Designing a nanobody against a bacterial thioredoxin-like protein

The surface that the nanobody covers is a largely hydrophobic patch on a bacterial thioredoxin-like fold domain-containing protein. A short helix presents leucine, isoleucine and valine side chains, and the loop after it offers a methionine and backbone groups available for hydrogen bonding. Alongside lies another loop, bearing methionine and cysteine, which leads into a helix with a lysine near its start.

The target sequence is: MKIQVLGMGCAKCHSLEANVREAVAKMGISAEIEPVKDLQKIVGMGVMATPAIAIDGKVVSSGRMLSPSQIMELIKQNQQ

The starting nanobody is: EVQLVESGGGLVKPGGSLRLSCAASGFPVSTRIMAWFRQAPGKEREFVSAIDRGGSTIYVDSVKGRFTISRDNAKNSLYLQMNSLRAEDTAVYYCAALRTHRDTGDFSWYWGQGTLVTVSS

Modelled complex:
């Protein structure tokens, strides 16, 4: 599973990345976590607003600051 | 004030062509990343194509080779040439301009009103 955190290095983007790492650790899953800061790549993925989360190349959240619990729900919804 | 007004939508048979136009005001189209999105009935709005300030283009895989994004800086307009249209291309097509939020560094889009494209026998 690959989880991308999409955003241009803002404070929310850093906090969202930390929350993703906490969620993955709490779930005990193996995931590659990649911050994506290149504007052209983010736009090419069809992102409507930053910060955003993509799981295995699919944007699953956009323009939201999510808690670790909310991210755990997103990951659970996208494992199956 | 930023305004985007789409036109050129309509009813077309499969295999046909349409050209969408987007008249922009309040900013030069050359100064922002411009994009087309679409929203089919019952689905979320999805990315179609973008053109950056330098003129480099990006397309979603499903439209590559069939759709062409372009702009005309003199007319301050964005275009989407749609060829080899299919039923699954039926959607409301939205012109969009990238909006950066200076207080956070985040971005979102300014949106036009949309223009309906229907591909049907």
């Amino acid at each position: 599973m690959k989880i991308q955190v999409l955003g241009m290095g803002c404070a929310k983007c850093h906090s969202l990345e930390a929350n993703v790492r906490e969620a993955v650790a709490k779930m005990g899953i193996s995931a590659e976590i990649e911050p994506v800061k290149d504007l052209q790549k983010i736009v090419g993925m069809g992102v409507m607003a930053t910060p955003a989360i993509a799981i295995d190349g699919k944007v699953v959240s956009s323009g939201r600051m999510l808690s670790p619990s909310q991210i755990m729900e997103l990951i659970k919804q996208n494992q199956q | 004030e930023v305004q985007l007004v789409e036109s050129g939508g309509g009813l077309v048979k499969p295999g046909g062509s349409l050209r969408l136009s987007c008249a922009a005001s309040g900013f030069p189209v050359s100064t922002r990343i411009m994009a087309w999105f679409r929203q089919a009935p019952g689905k979320e709005r999805e990315f179609v194509s973008a053109i950056d300030r330098g003129g480099s283009t990006i397309y979603v895989d499903s439209v590559k080779g069939r759709f062409t994004i372009s702009r005309d800086n003199a007319k301050n307009s964005l275009y989407l040439q749609m060829n080899s249209l299919r039923a699954e291309d039926t959607a409301v097509y939205y012109c969009a301009a990238l909006r950066t939020h200076r207080d956070t560094g985040d971005f979102s889009w300014y949106w036009g009103q949309g223009t309906l494209v229907t591909v049907s026998s």

All structures and effects on binding described here are computed rather than measured, so they may be mistaken. Residues are numbered sequentially along each chain, not by an antibody scheme.

In the starting model, Phe107 in the binder's third complementarity-determining region (CDR3) sits among the target's Met8, Leu39, Ile42, Val47 and Thr50. The binder's Trp109 and its framework residues Phe37, Arg45 and Trp111 gather around target Met48, while its Ile33, Ile58 and Leu98 rest against the short helix. Each variant is made from, and compared with, the best design so far, called the parent sequence.

The first variant combines I58V in CDR2 with G105M and F107G in CDR3, and it underperforms the parent sequence in silico. It cannot be placed reliably on the target, so its contacts are unknown. Glycine at 107 removes the ring that fills the space between the target's helix and loops. That is a plausible cause, although the three substitutions cannot be separated here.

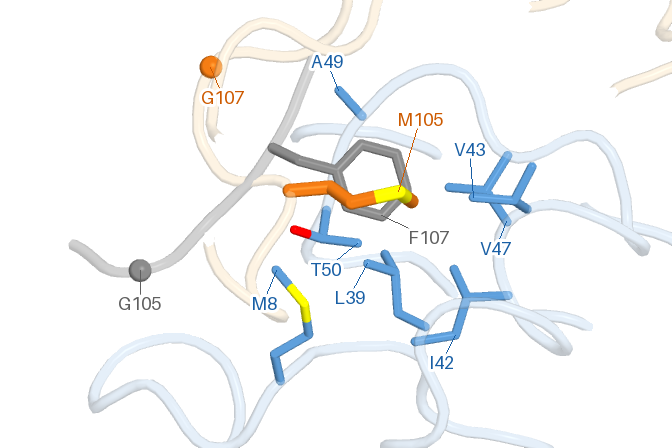
F107G and G105M are laid onto the earlier design's pose near target Met8, Leu39, Ile42 and Thr50, with old side chains gray, new ones orange and target residues blue. In every panel, a dashed line is a polar contact in that particular model; the text follows the consensus of the predictions, so the two can differ.

Pairing L98I with G105N, both in CDR3, gives a variant that outperforms the parent sequence in silico. Isoleucine at 98 touches target Leu39 just as leucine does. Gly105 only grazes target Met8, whereas Asn105 lies against Met8 and Gly9 and forms a backbone-to-backbone hydrogen bond with Cys10. The binder's Phe107 meanwhile loses its backbone pairing with target Thr50. Closer engagement of the Met8 loop may explain the gain, but neither substitution is tested alone. Both are carried forward.

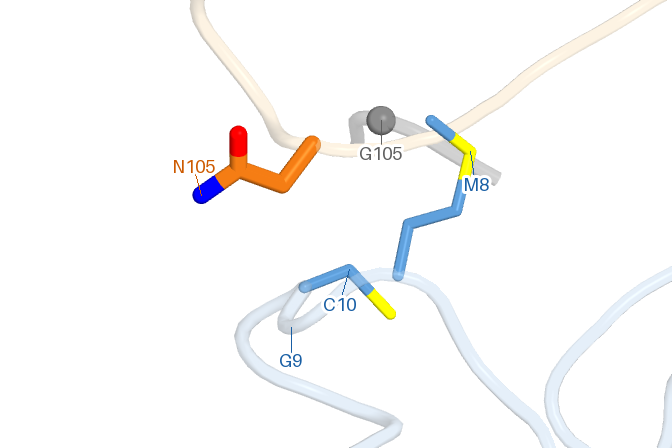
G105N is shown beside target Met8, Gly9 and Cys10.

With W109L in CDR3, performance in silico is about unchanged. In this parent sequence, Trp109 touches target Met48 and hydrogen-bonds to its backbone. Leucine keeps the nonpolar contact but has no side-chain donor, which suggests that covering Met48 matters more than that bond. Tryptophan stays.

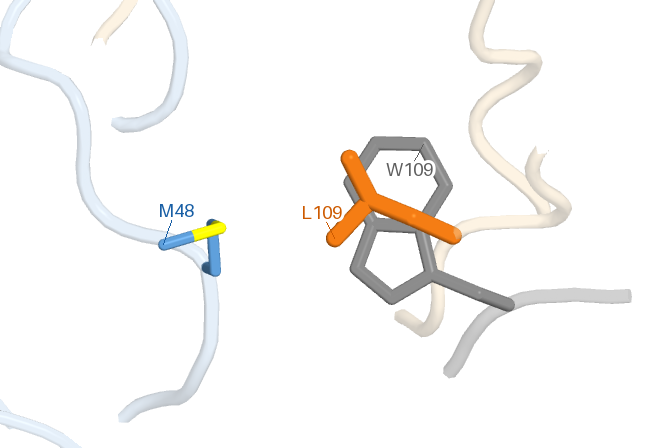
W109L is shown with target Met48.

The CDR2 substitution I58W roughly matches the parent sequence in silico. Ile58 meets target Val43 and Gly44 at the end of the short helix, while tryptophan meets only Gly44, and the binder's Trp109 picks up Val43. The position seems to accept extra bulk without profiting from it, and the substitution is not kept.

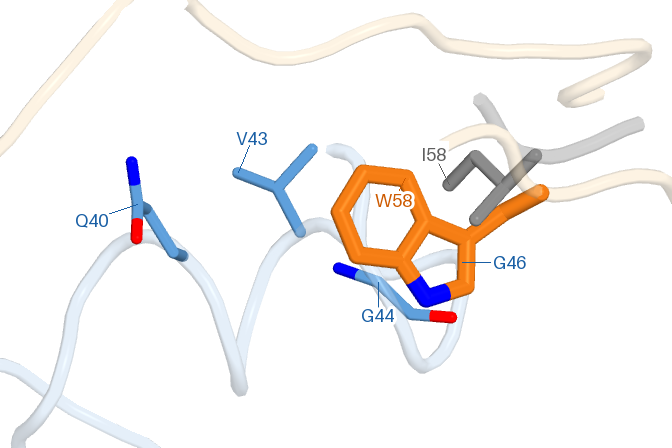
I58W is shown near target Gln40, Val43, Gly44 and Gly46.

N105H performs on a par with the parent sequence in silico. Histidine stays against target Gly9 but gives up asparagine's contact with Met8 and the backbone bond to Cys10. Those particular interactions therefore appear dispensable, a caution against crediting a gain to one modelled hydrogen bond. Asn105 remains.

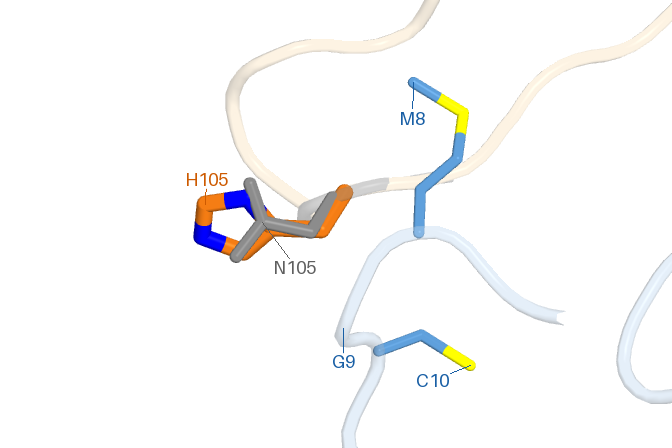
N105H is shown against target Met8, Gly9 and Cys10.

The variant carrying F107R underperforms by a wide margin in silico. The parent's phenylalanine nestles among target Met8, Leu39, Met48, Ala49 and Thr50, and with arginine no dependable complex emerges. Burying a charge is costly unless a partner replaces the water around it, and this mostly nonpolar pocket probably offers none. Because the substitution comes alone, it points directly to the importance of Phe107.

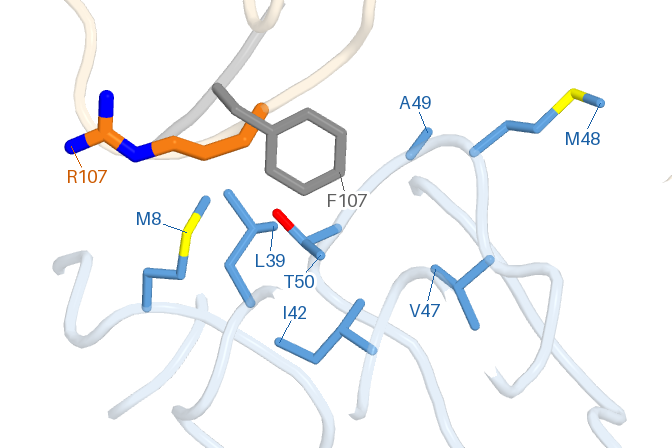
F107R is shown among target Met8, Leu39, Ile42, Val47, Met48, Ala49 and Thr50.

Together, I58V in CDR2 and S108D in CDR3 outperform the parent sequence in silico. The smaller valine keeps target Gly44 and lets go of Val43. Ser108 has no consistent partner, whereas aspartate rests against target Ala49, with no salt bridge involved. Elsewhere, the binder's Asp52 gains a hydrogen bond to target Gln40, and its Asn105 now bonds to the backbone of Met8 instead of Cys10. The benefit may come from these scattered adjustments, and both substitutions enter the parent sequence.

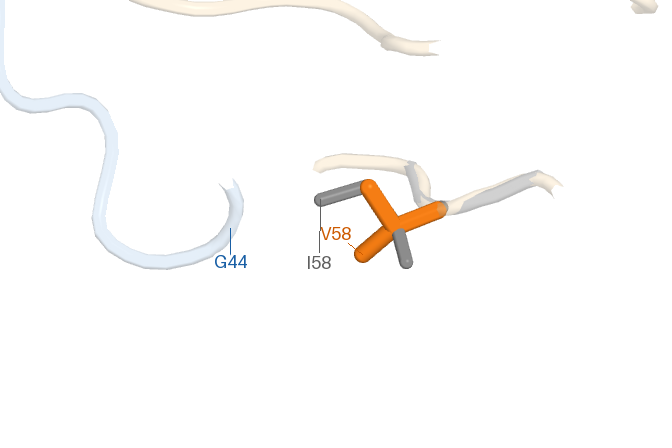
I58V is shown beside target Gly44, with the old binder laid onto the new pose.

The neighbouring substitutions N105G and D106N underperform in silico. Glycine gives up the hydrogen bond to the backbone of target Met8 and the contact with Cys10. Asn106 takes over bonding to that backbone and also bonds to target Thr50, yet the binder's Phe107 loses touch with Met8. The new polar contacts apparently do not compensate for a looser fit against this loop, though either substitution could be responsible.

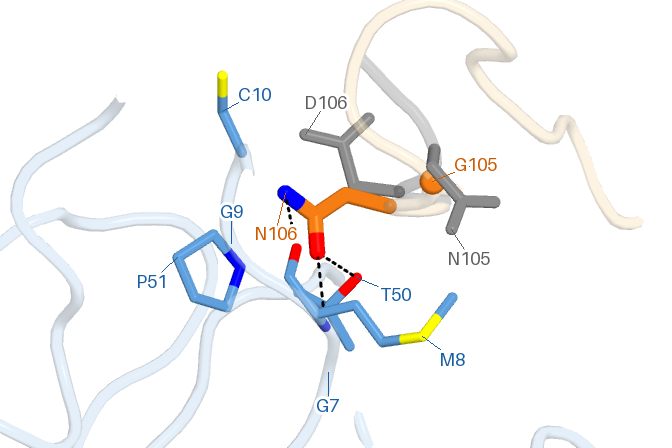
D106N and N105G are shown with target Met8, Gly9, Cys10, Thr50 and Pro51.

When I98Y is combined with N105F, the variant severely underperforms in silico. In the parent sequence, Ile98 touches target Leu39 and Asn105 fits against Met8 and Cys10. With aromatic rings at both positions, the model finds no convincing arrangement of the two proteins. Crowding is a reasonable guess, but there are no new contacts to confirm it.

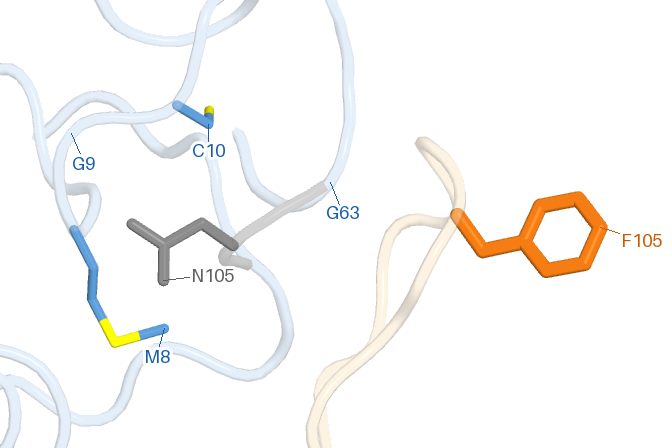
N105F is laid onto the earlier design's pose near target Met8, Gly9, Cys10 and Gly63.

T104D, in CDR3, underperforms the parent sequence in silico. Threonine only brushes target Cys10, while aspartate forms a salt bridge with target Lys12, and the adjacent binder residue Asn105 loses its close fit against Met8. An exposed salt bridge often yields little, since both charges are already well solvated. Here it may be too small a gain to offset the disturbance next door.

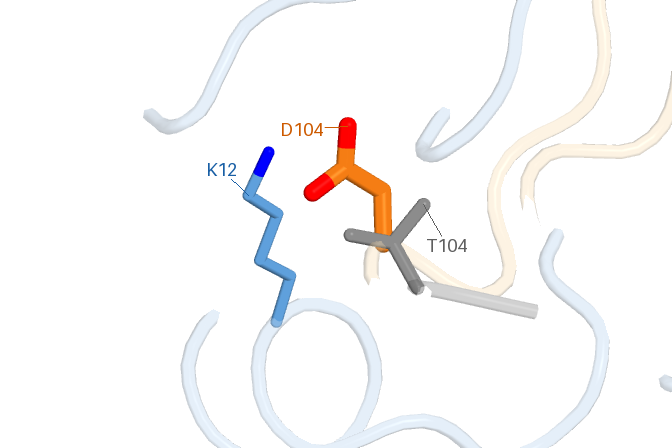
T104D is shown with target Lys12.

The substitution F107L underperforms heavily in silico. Leucine preserves the backbone hydrogen bonding to target Thr50 and still touches Leu39, but it no longer reaches Met8, Ile42, Val43 or Val47. The binder's Asn105 also loses its bond to Met8. Hydrophobic character alone is evidently insufficient, and the pocket seems to need the length and broad face of the phenyl ring.

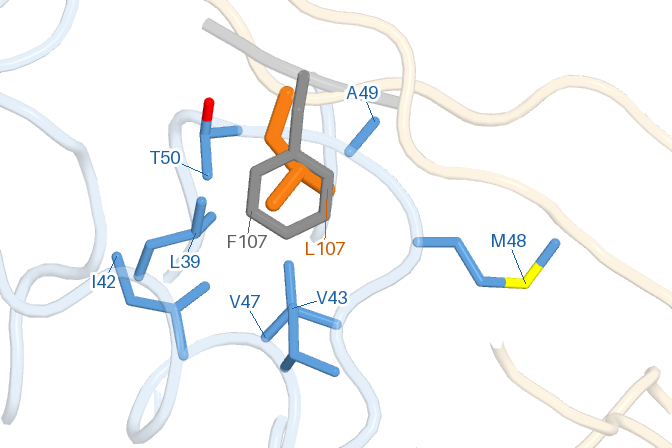
F107L is shown among target Leu39, Ile42, Val43, Val47, Ala49 and Thr50.

A variant with I33T in CDR1 and T104D comes out about level with the parent sequence in silico. Threonine at 33 keeps target Val43 and releases Leu39, and the binder's Asp104 and Asp106 both pair with target Lys12. Along the short helix, binder Phe47 gains Val43 and the backbone of binder Ser56 bonds to Gln40. Since T104D alone is unfavourable in the same parent, I33T appears to offset its cost. The pair is not adopted.

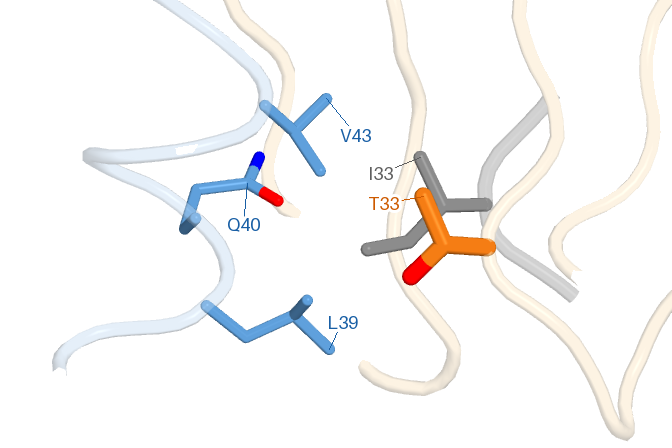
I33T is shown beside target Leu39, Gln40 and Val43.

The CDR3 substitutions T100I, D103A and T104D jointly outperform the parent sequence in silico. Ile100 just reaches target Leu39, where threonine has no stable contact, and position 103 has no lasting partner before or after. Asp104 and Asp106 both form salt bridges with target Lys12. Given that T104D alone underperforms, its companions appear to matter. Perhaps removing the charge at 103 makes a new one at 104 easier to accommodate, or isoleucine adds useful nonpolar surface, but the contacts do not settle this. All three are carried forward.

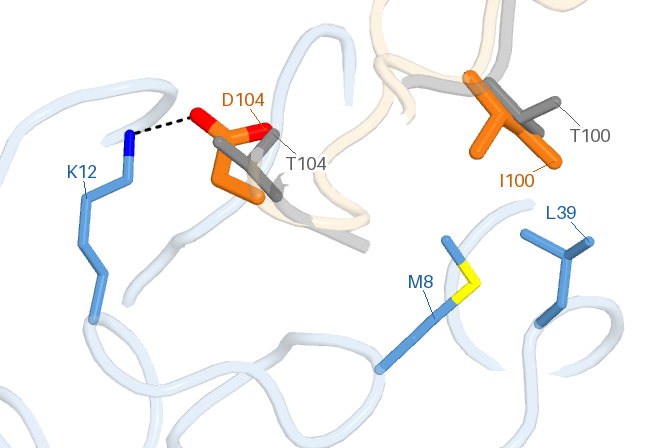
T104D and T100I are shown with target Met8, Lys12 and Leu39.

In silico, N105Y underperforms the new parent sequence. Asparagine hydrogen-bonds to the backbone of target Met8, while tyrosine makes only glancing contact with that residue. As the smaller histidine is tolerated in an earlier parent, the likely lesson is that a compact polar side chain suits this loop better than a large ring.

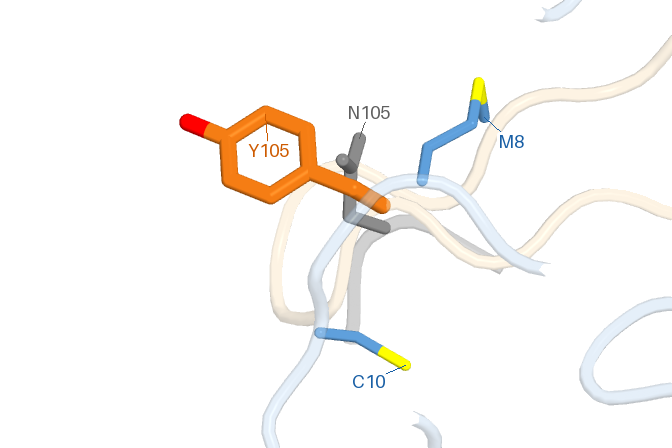
N105Y is shown near target Met8 and Cys10.

The variant with F107S and W109M underperforms in silico by a large margin. In the parent sequence, Phe107 fills the pocket lined by target Met8, Leu39, Ile42, Val43, Val47 and Thr50, while Trp109 covers target Val43 and Met48 and bonds to the backbone of Val47. The variant yields no trustworthy model of the complex. A small, polar serine would leave the pocket mostly empty and is the likelier cause, given that leucine is tolerated at 109, but the methionine may contribute.

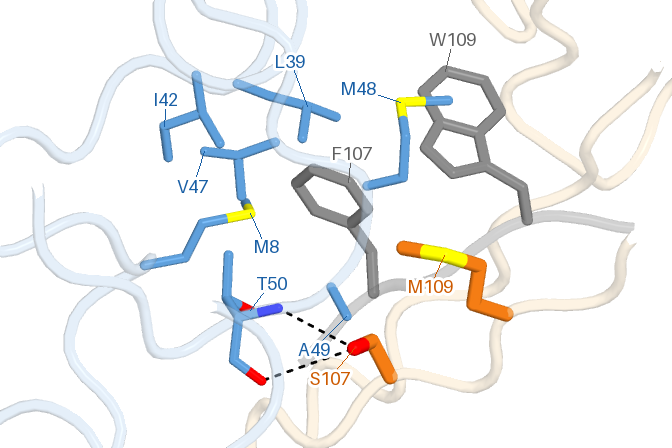
F107S and W109M are shown with target Met8, Leu39, Ile42, Val47, Met48 and Thr50.

Combining N105W with D108M produces a variant that greatly underperforms in silico. Tryptophan leans on target Met8 without asparagine's hydrogen bond, and methionine only skims Met48 and Ala49, where aspartate has a steady contact with Ala49. The binder also loses the salt bridge from Asp104 to target Lys12 and the contact from Asp106 to target Thr50. This stretch of CDR3 seems to be displaced, by either substitution or both.

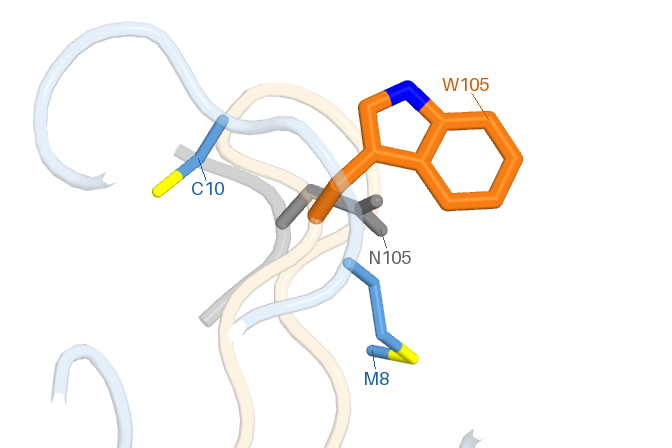
N105W is shown near target Met8 and Cys10.

On its own, I33T outperforms the parent sequence in silico. Isoleucine touches target Leu39 and Val43, whereas the smaller threonine keeps only Val43. As in the earlier variant carrying this substitution, binder Phe47 gains target Val43 and the backbone of binder Ser56 bonds to target Gln40. Trimming one side chain may let its neighbours settle closer to the short helix. Thr33 joins the parent sequence.

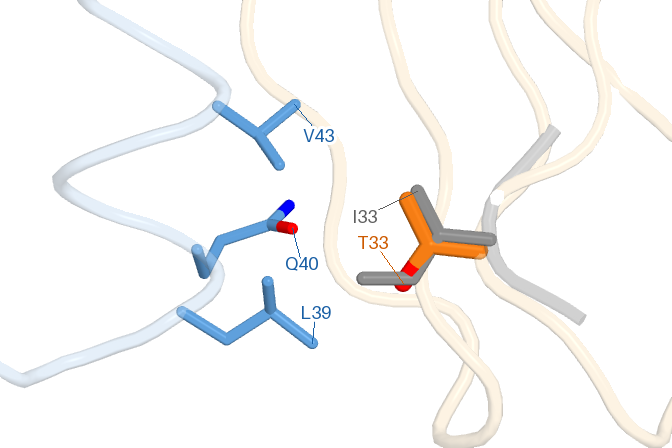
I33T is shown against target Leu39, Gln40 and Val43.

S56I, in CDR2, makes no appreciable difference in silico. Serine and isoleucine both hydrogen-bond to target Gln40 through their backbone, which probably explains why the side chain matters little. Serine is retained.

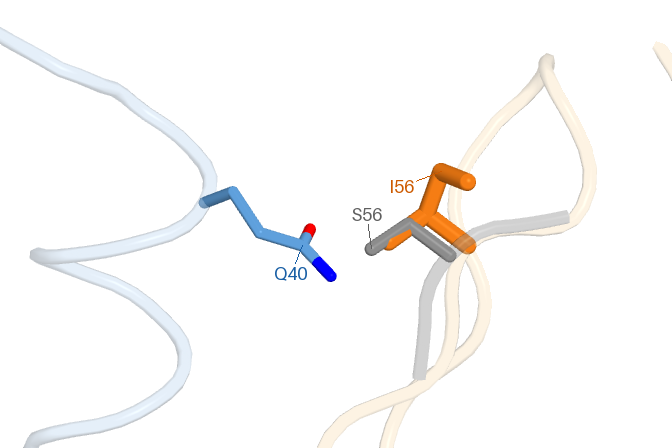
S56I is shown with target Gln40.

The D108N variant is roughly tied with the parent sequence in silico. Asparagine rests on target Ala49 as aspartate does, although binder Ile100 loses target Met8 and binder Phe107 loses target Val43. The two side chains have nearly the same shape, so the negative charge at 108 appears unnecessary. Asp108 stays.

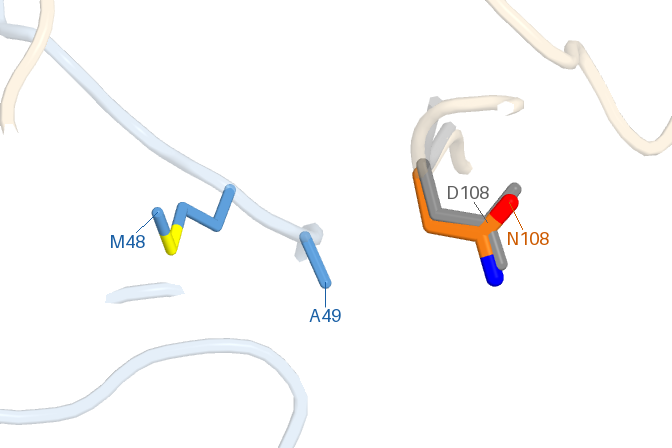
D108N is shown beside target Met48 and Ala49.

The best design overall carries I33T, I58V, L98I, T100I, D103A, T104D, G105N and S108D. It far outperforms the starting nanobody in silico, and its interface is predicted with confidence.

Its sequence is: EVQLVESGGGLVKPGGSLRLSCAASGFPVSTRTMAWFRQAPGKEREFVSAIDRGGSTVYVDSVKGRFTISRDNAKNSLYLQMNSLRAEDTAVYYCAAIRIHRADNDFDWYWGQGTLVTVSS

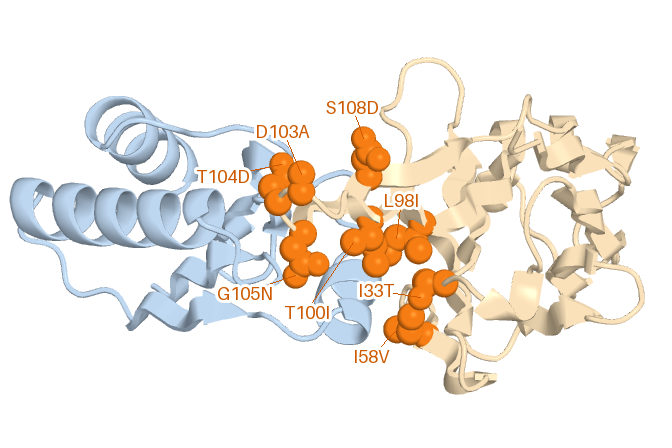
The whole final complex is shown with the target pale blue, the binder pale orange and the side chains that differ from the start as orange spheres.

Above all, the predictions favour a phenylalanine at binder position 107, with its ring in the pocket between the target's short helix and loops and its backbone paired with target Thr50. Around this anchor they favour nonpolar cover for target Met48, supplied by the framework and by tryptophan or leucine at 109. Modest side chains suit the short helix, with binder Thr33 on target Val43, Val58 on Gly44 and Ile98 on Leu39, although position 58 also accepts tryptophan.

Toward the edges, the predictions favour a compact polar residue such as asparagine at 105 against the target's Met8 loop, and aspartate or asparagine at 108 against target Ala49. Aspartates at 104 and 106 can pair with target Lys12, but Asp104 is part of a gain only alongside Ile100 and Ala103. The choices to avoid are a smaller or charged residue at 107, a phenylalanine, tyrosine or tryptophan at 105, and relying on a new salt bridge alone to improve predicted binding.